# Fitting a nanobody to ClpS

A histidine, the first of a pair on one helix, stands out at this site on ClpS, the bacterial adapter protein of the ATP-dependent Clp protease. Around it lie an acidic loop and nonpolar helical surface. Every structure and binding outcome here is computed, and none is measured.

Target sequence: MSEVASQKQSATRTRKKSKTGEPSLYKVILLNDDYTTFDFVVSVLTGIFGKSVPEAVTITADVHHKGSGICGVFTRDIAETKVDMVTQSSKKAGFPLRCTIEKA

Starting nanobody: DVQLVESGGGLVQAGGSLRLSCAASGFTFGTSYMYWGRQAPGKGREWVSGIYPGGGSAYYADSVKGRFTISRDNAKNTLYLQMNNLKPEDTALYYCARADTISLGGSYWGQGTQVTVSS

Numbering runs sequentially along each chain, without an antibody scheme. That histidine is target His64. The binder's CDR3 loop runs between it and target residues 32 to 38, while CDR1 and CDR2 rest against the helices. Each variant changes the parent sequence, meaning the best binder so far.

## 1. Positions 35, 103 and 104

With phenylalanine in place of Tyr35, threonine in place of Ser103 and methionine in place of Leu104, the binder is predicted to hold ClpS more loosely than the parent sequence does. Originally, binder Tyr35 and Leu104 lie against target His64 and His65, and binder Ser103 hydrogen-bonds to target Asp34. The variant has no reliable pose to show which change matters.

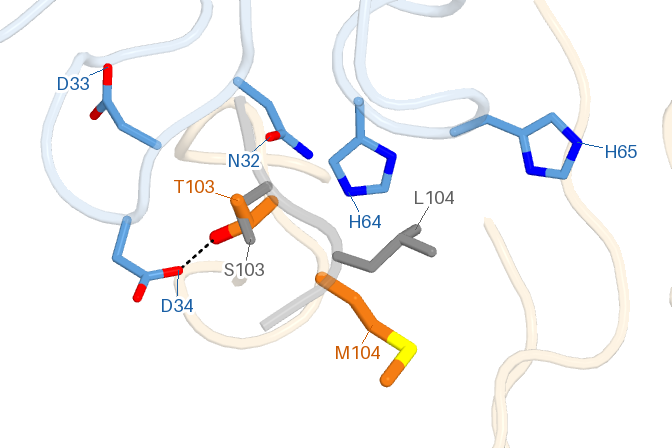
Threonine in place of Ser103 and methionine in place of Leu104, with old side chains gray, new ones orange, and target residues, including Asp34 and His64, blue. These views use one predicted model apiece and draw its polar contacts as dashes; the text follows the consensus of the predictions, so the two can differ.

## 2. Positions 35 and 99

With tryptophan in place of Tyr35 and histidine in place of Ala99, predicted binding is impaired. The original tyrosine meets the target's histidine pair, and the alanine touches target Phe38. Both replacements are larger, so crowding is plausible, though the new pose is too uncertain to tell.

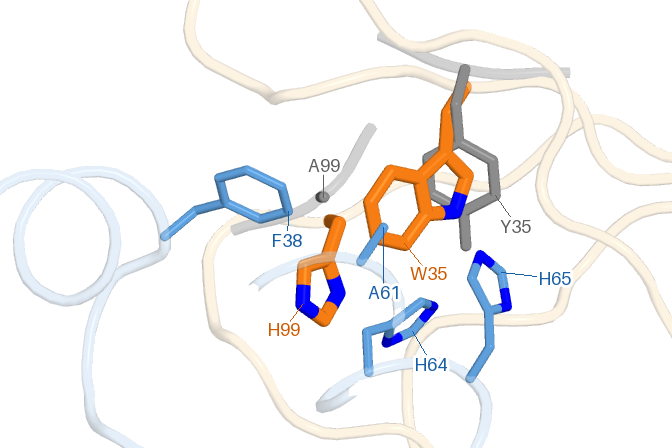
Tryptophan in place of Tyr35 and histidine in place of Ala99, near target Phe38, His64 and His65.

## 3. Positions 99, 101 and 102

Putting methionine in place of Ala99 and histidines in place of Thr101 and Ile102 seems to hurt predicted binding. Binder Ile102 normally sits in a pocket formed by target Asn32, Asp33, Thr36, Val41 and Val63. A polar ring may suit those valines poorly, but no dependable pose emerges to check this.

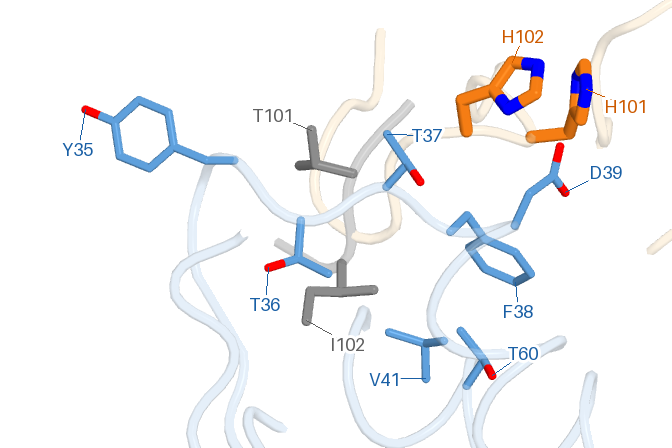
Histidines in place of Thr101 and Ile102, laid onto the parent's pose near target Tyr35, Thr36 and Val41.

## 4. Positions 33 and 101

With leucine in place of Tyr33 and asparagine in place of Thr101, the expected grip is looser than that of the parent sequence. The tyrosine covers target Phe38 and Val57, and the threonine meets target Asp34 and Tyr35. Losing a ring and a methyl group may weaken packing, although the new contacts are unresolved.

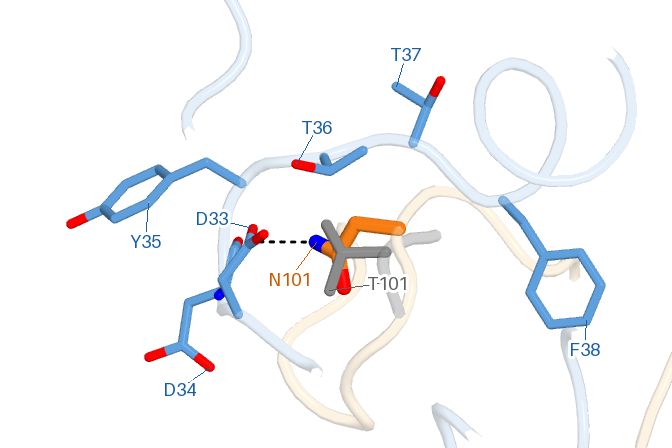
Asparagine in place of Thr101, beside target Asp34 and Tyr35.

## 5. Positions 35, 59 and 101

With leucine in place of Tyr35, phenylalanine in place of Tyr59 and isoleucine in place of Thr101, modelled binding is impaired. Each change removes a hydroxyl from a residue touching the target, at His64, Val57 and Asp34 respectively. Without a trustworthy pose, the cause stays open.

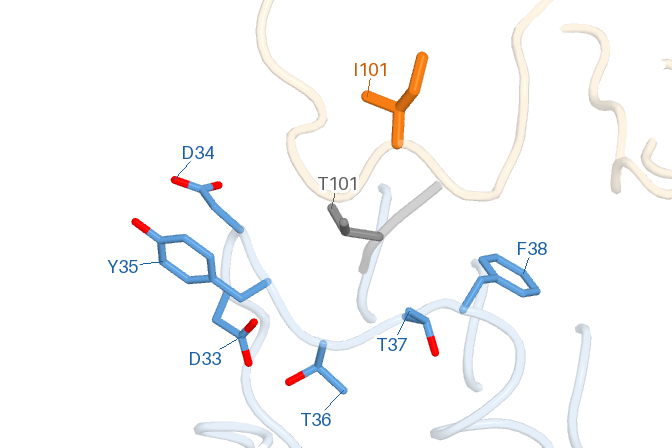
Isoleucine in place of Thr101, laid onto the parent's pose beside target Asp34 and Tyr35.

## 6. Position 102

Leucine in place of Ile102 appears to hurt computed binding. This change alone leaves the binder without a convincing placement. Leucine is just as large and nonpolar as isoleucine but branches one carbon farther out, which suggests that the pocket at target Val41 and Val63 is sensitive to shape.

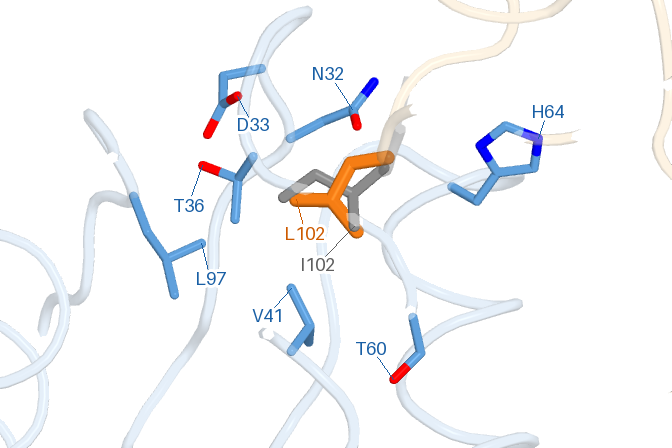
Leucine in place of Ile102, among target Asn32, Thr36, Val41 and Leu97.

## 7. Positions 33, 52 and 101

Given phenylalanines in place of Tyr33 and Tyr52 and serine in place of Thr101, the binder is predicted to hold on more loosely. Both tyrosines originally touch target Val57, and the threonine rests against the acidic loop. The pose becomes uncertain, and the effects of the lost hydroxyls and methyl group cannot be separated.

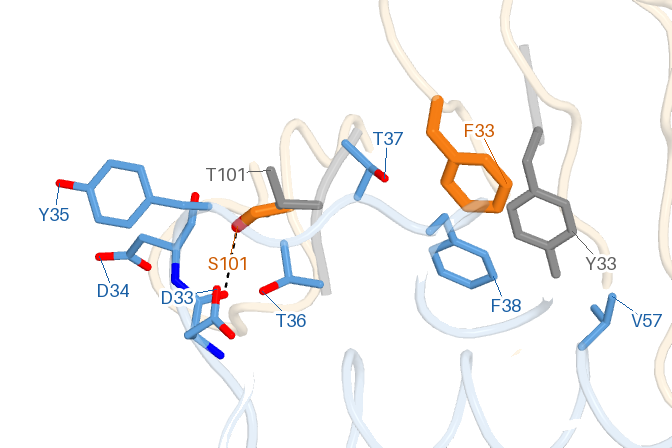
Serine in place of Thr101 and phenylalanine in place of Tyr33, with target Tyr35, Phe38 and Val57.

## 8. Position 105

With arginine in place of Gly105, predicted binding is improved. The CDR3 glycine makes no steady contact, whereas arginine lies against target Asp34 and forms a salt bridge, a pairing of opposite charges. Framework Trp47 also gains contact with target Ala61. Reaching the acidic loop probably explains the gain, and Arg105 joins the parent sequence.

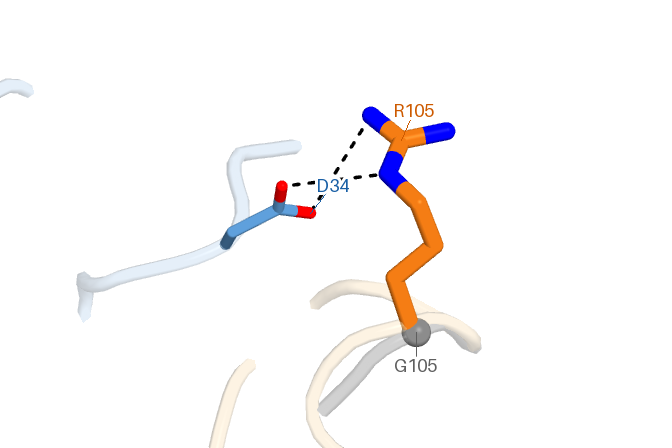
Arginine in place of Gly105, beside target Asp34.

## 9. Positions 33, 53 and 100

Combining phenylalanine in place of Tyr33, lysine in place of Pro53 and leucine in place of Asp100 seems to help predicted binding. In CDR2, lysine forms a salt bridge with target Asp39, where proline has no lasting contact. Binder Phe33 keeps target Phe38 but leaves Val57, and binder Tyr52 gains target Phe38 and Val42.

The leucine only grazes target Thr37 and Phe38, giving up the aspartate's backbone hydrogen bond, and binder Leu104 loses target His65. Adding positive charge and removing negative charge near an acidic surface may outweigh such losses. All three changes are carried forward and share the credit.

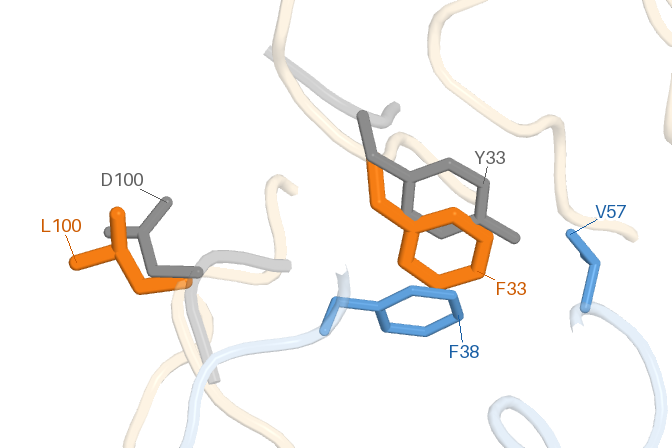
Phenylalanine in place of Tyr33 and leucine in place of Asp100, with target Phe38 and Val57.

## 10. Positions 33 and 105

With aspartate in place of Phe33 and leucine in place of Arg105, the modelled hold is far looser than that of the parent sequence. Target Phe38 loses an aromatic partner and target Asp34 a positive one. No credible pose remains, and repulsion between the new aspartate and the acidic site may contribute.

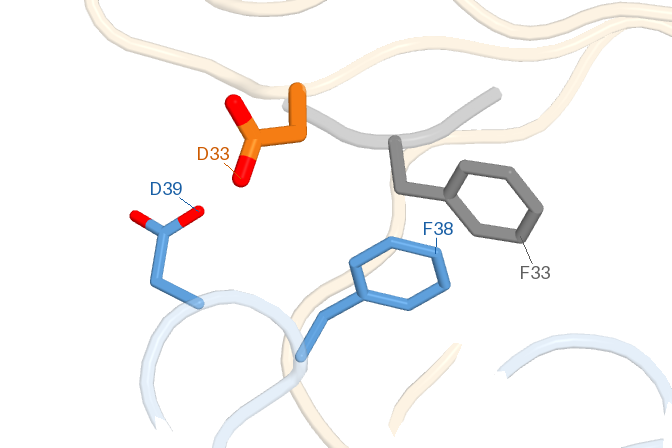
Aspartate in place of Phe33, near target Phe38 and Asp39.

## 11. Positions 52 and 100

With glutamate in place of Tyr52 and phenylalanine in place of Leu100, expected binding is severely impaired. The tyrosine covers target Phe38, Val42, Val53 and Val57 and hydrogen-bonds to target Asp39, while the leucine hardly engages. Glutamate probably suits neither that nonpolar patch nor the nearby acid, but the variant cannot be placed reliably.

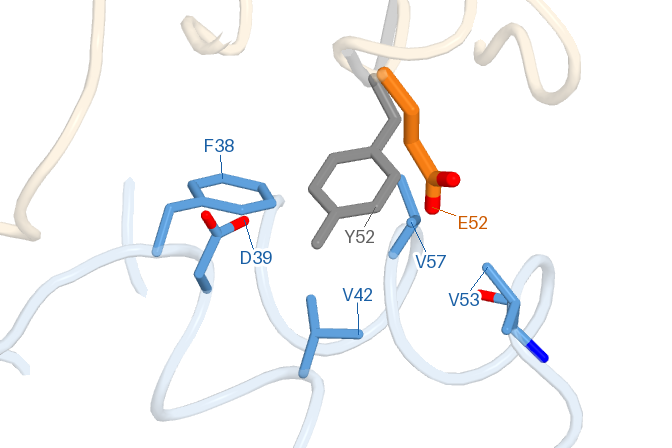
Glutamate in place of Tyr52, laid onto the parent's pose near target Phe38, Asp39 and Val42.

## 12. Positions 35, 99 and 102

Using serine in place of Tyr35, asparagine in place of Ala99 and glutamine in place of Ile102 seems to hurt predicted binding badly. In the parent sequence, the first two touch target His64 and the third occupies the pocket. These polar replacements likely sacrifice packing in both places, though their own contacts are unknown.

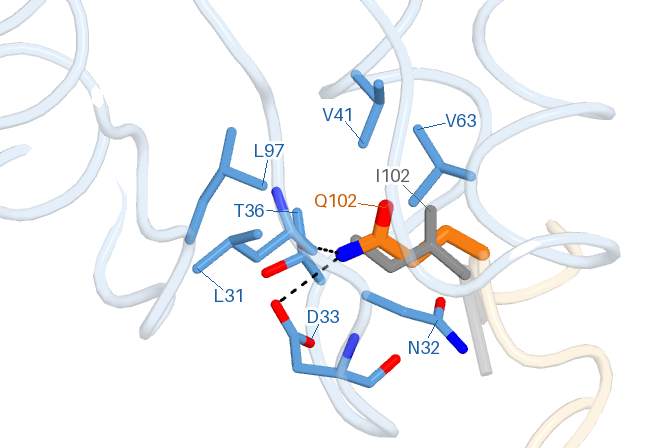
Glutamine in place of Ile102, among target Leu31, Val41, Val63 and Leu97.

## 13. Positions 52 and 103

With isoleucine in place of Tyr52 and aspartate in place of Ser103, the binder is expected to hold on much more loosely. The changes remove the hydroxyls that bond to target Asp39 and Asp34. A new acid beside target Asp33 and Asp34 may also be repelled, but there is no settled pose to confirm it.

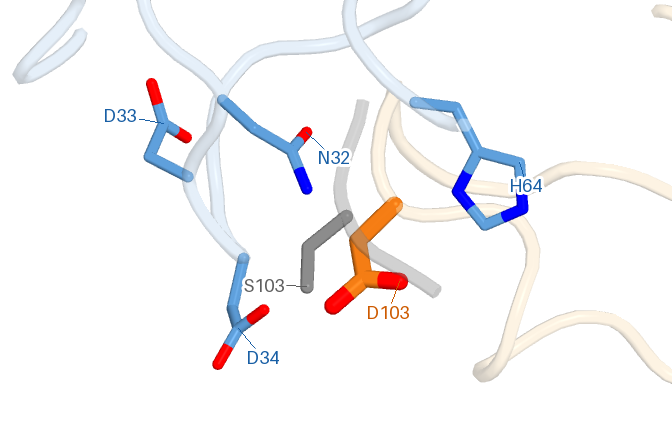
Aspartate in place of Ser103, near target Asp33, Asp34 and His64.

## 14. Positions 57 and 59

With leucine in place of Ser57 and asparagine in place of Tyr59, computed binding is impaired. The tyrosine lies against target Ala61 and His65 and hydrogen-bonds to the latter, whereas asparagine merely brushes that helix. Leucine trades the serine's contact with target Val57 for target Val53 and Pro54. Binder Tyr35 also loses target His65, so poorer coverage of this histidine is a plausible cause.

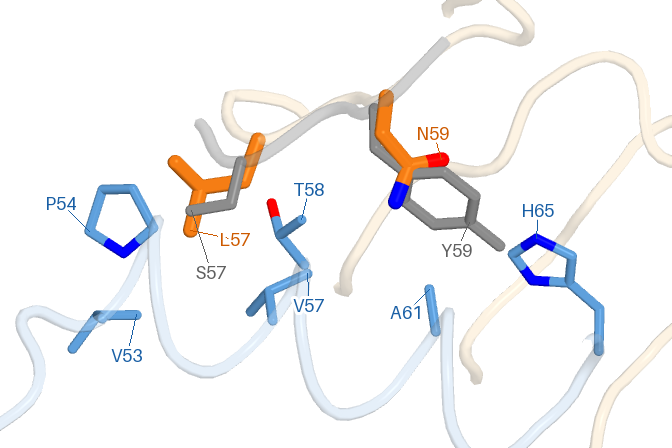
Asparagine in place of Tyr59 and leucine in place of Ser57, along target Val53, Val57, Ala61 and His65.

## 15. Positions 57 and 101

Pairing alanine in place of Ser57 with phenylalanine in place of Thr101 seems to help modelled binding. Both keep their partners: alanine touches target Val57, while phenylalanine meets target Asp34 and Tyr35 and retains the backbone bond to target His64. The less polar side chains may simply fit these neighbours better.

Nearby, binder Ser103 adds contact with target Asn32 and a hydrogen bond to the backbone of target Asp33. Binder Arg105 exchanges its salt bridge for a bond to the backbone of target Asp34, and binder Ser107 loses its bond to target His64. Both changes enter the parent sequence, with their separate effects unknown.

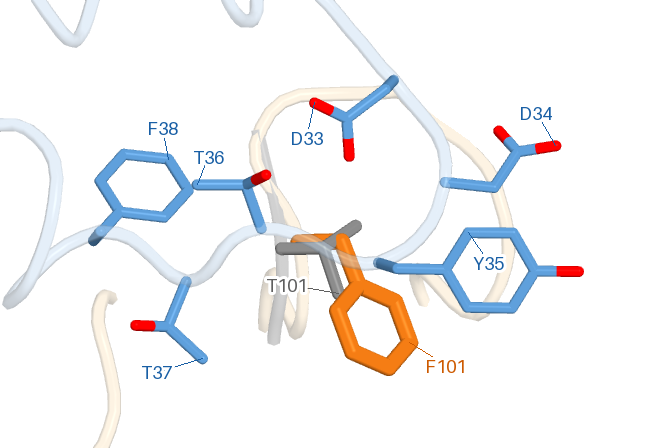
Phenylalanine in place of Thr101, beside target Asp34 and Tyr35.

## 16. Position 102

With valine in place of Ile102, the predicted hold is looser than that of the parent sequence. Valine keeps the same neighbours and the backbone bond to target Thr36, so the contacts do not explain the loss. It branches like isoleucine but has one carbon fewer, and may underfill the pocket.

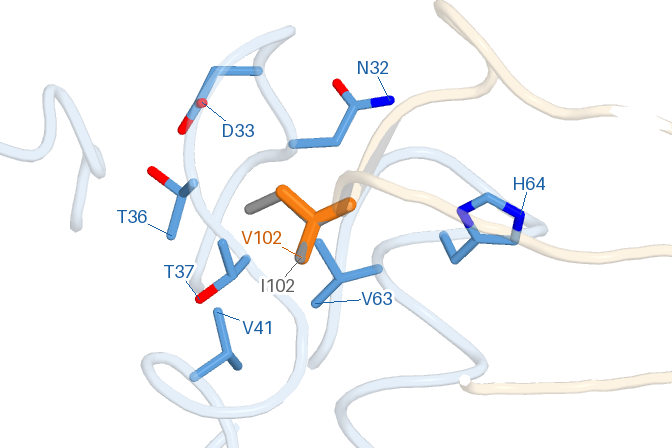
Valine in place of Ile102, among target Thr36, Val41 and Val63.

## 17. Positions 52, 53 and 103

With phenylalanine in place of Tyr52, serine in place of Lys53 and glycine in place of Ser103, predicted binding is greatly impaired. Target Asp39 loses both the tyrosine's hydrogen bond and the lysine's salt bridge, although the new ring still touches target Val42 and Val57. Glycine keeps its backbone bonds but cannot replace the serine's side-chain bonds to target Asp33 and Asp34. Together, these polar losses probably explain the drop.

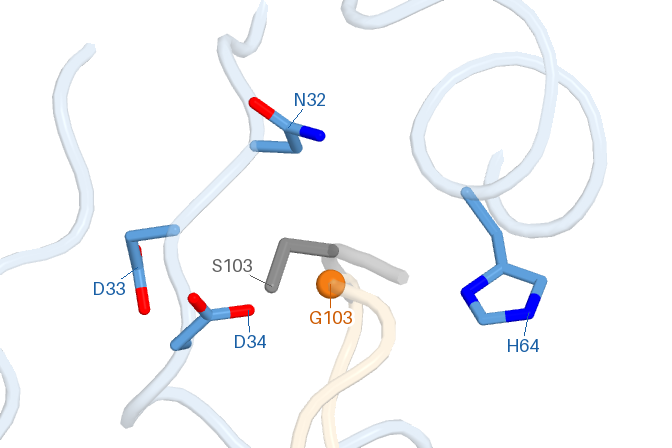
Glycine in place of Ser103, near target Asp33, Asp34 and His64.

## What ClpS asks of a binder

The best design is variant 15, which carries Phe33, Lys53, Ala57, Leu100, Phe101 and Arg105. It is predicted to bind far better than the starting nanobody, with moderate confidence in the modelled interface.

Final sequence: DVQLVESGGGLVQAGGSLRLSCAASGFTFGTSFMYWGRQAPGKGREWVSGIYKGGGAAYYADSVKGRFTISRDNAKNTLYLQMNNLKPEDTALYYCARALFISLRGSYWGQGTQVTVSS

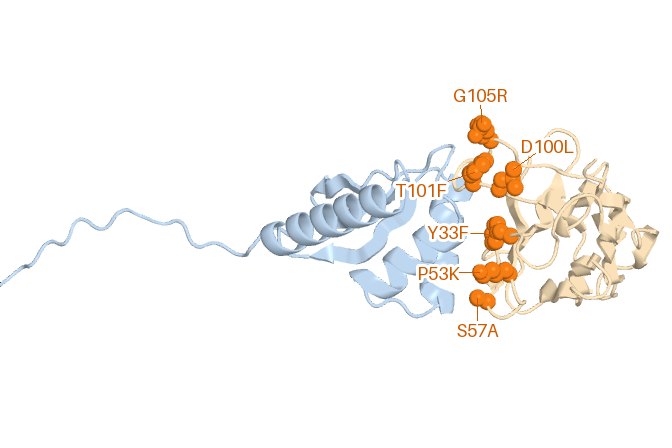
The whole final complex, with ClpS pale blue, the binder pale orange and side chains that differ from the start as orange spheres.

The predictions favor isoleucine at binder position 102, in the pocket by target Val41 and Val63, and arginine at binder position 105, beside target Asp34. Single changes support both choices.

The other preferences are inferred from combined changes. They favor binder Ser103 for hydrogen bonds to the acidic loop, and binder Tyr52 and Lys53 as partners for target Asp39. Aromatic rings suit the surrounding surface: binder Phe33 on target Phe38, binder Phe101 on target Tyr35, and binder Tyr35 and Tyr59 on target His65. A small side chain at binder position 57 suits target Val57.

The predictions argue against adding acids near the target's aspartates, removing the groups that bond to them, shrinking the aromatic contacts, or reshaping the side chain in the pocket, even to leucine or valine.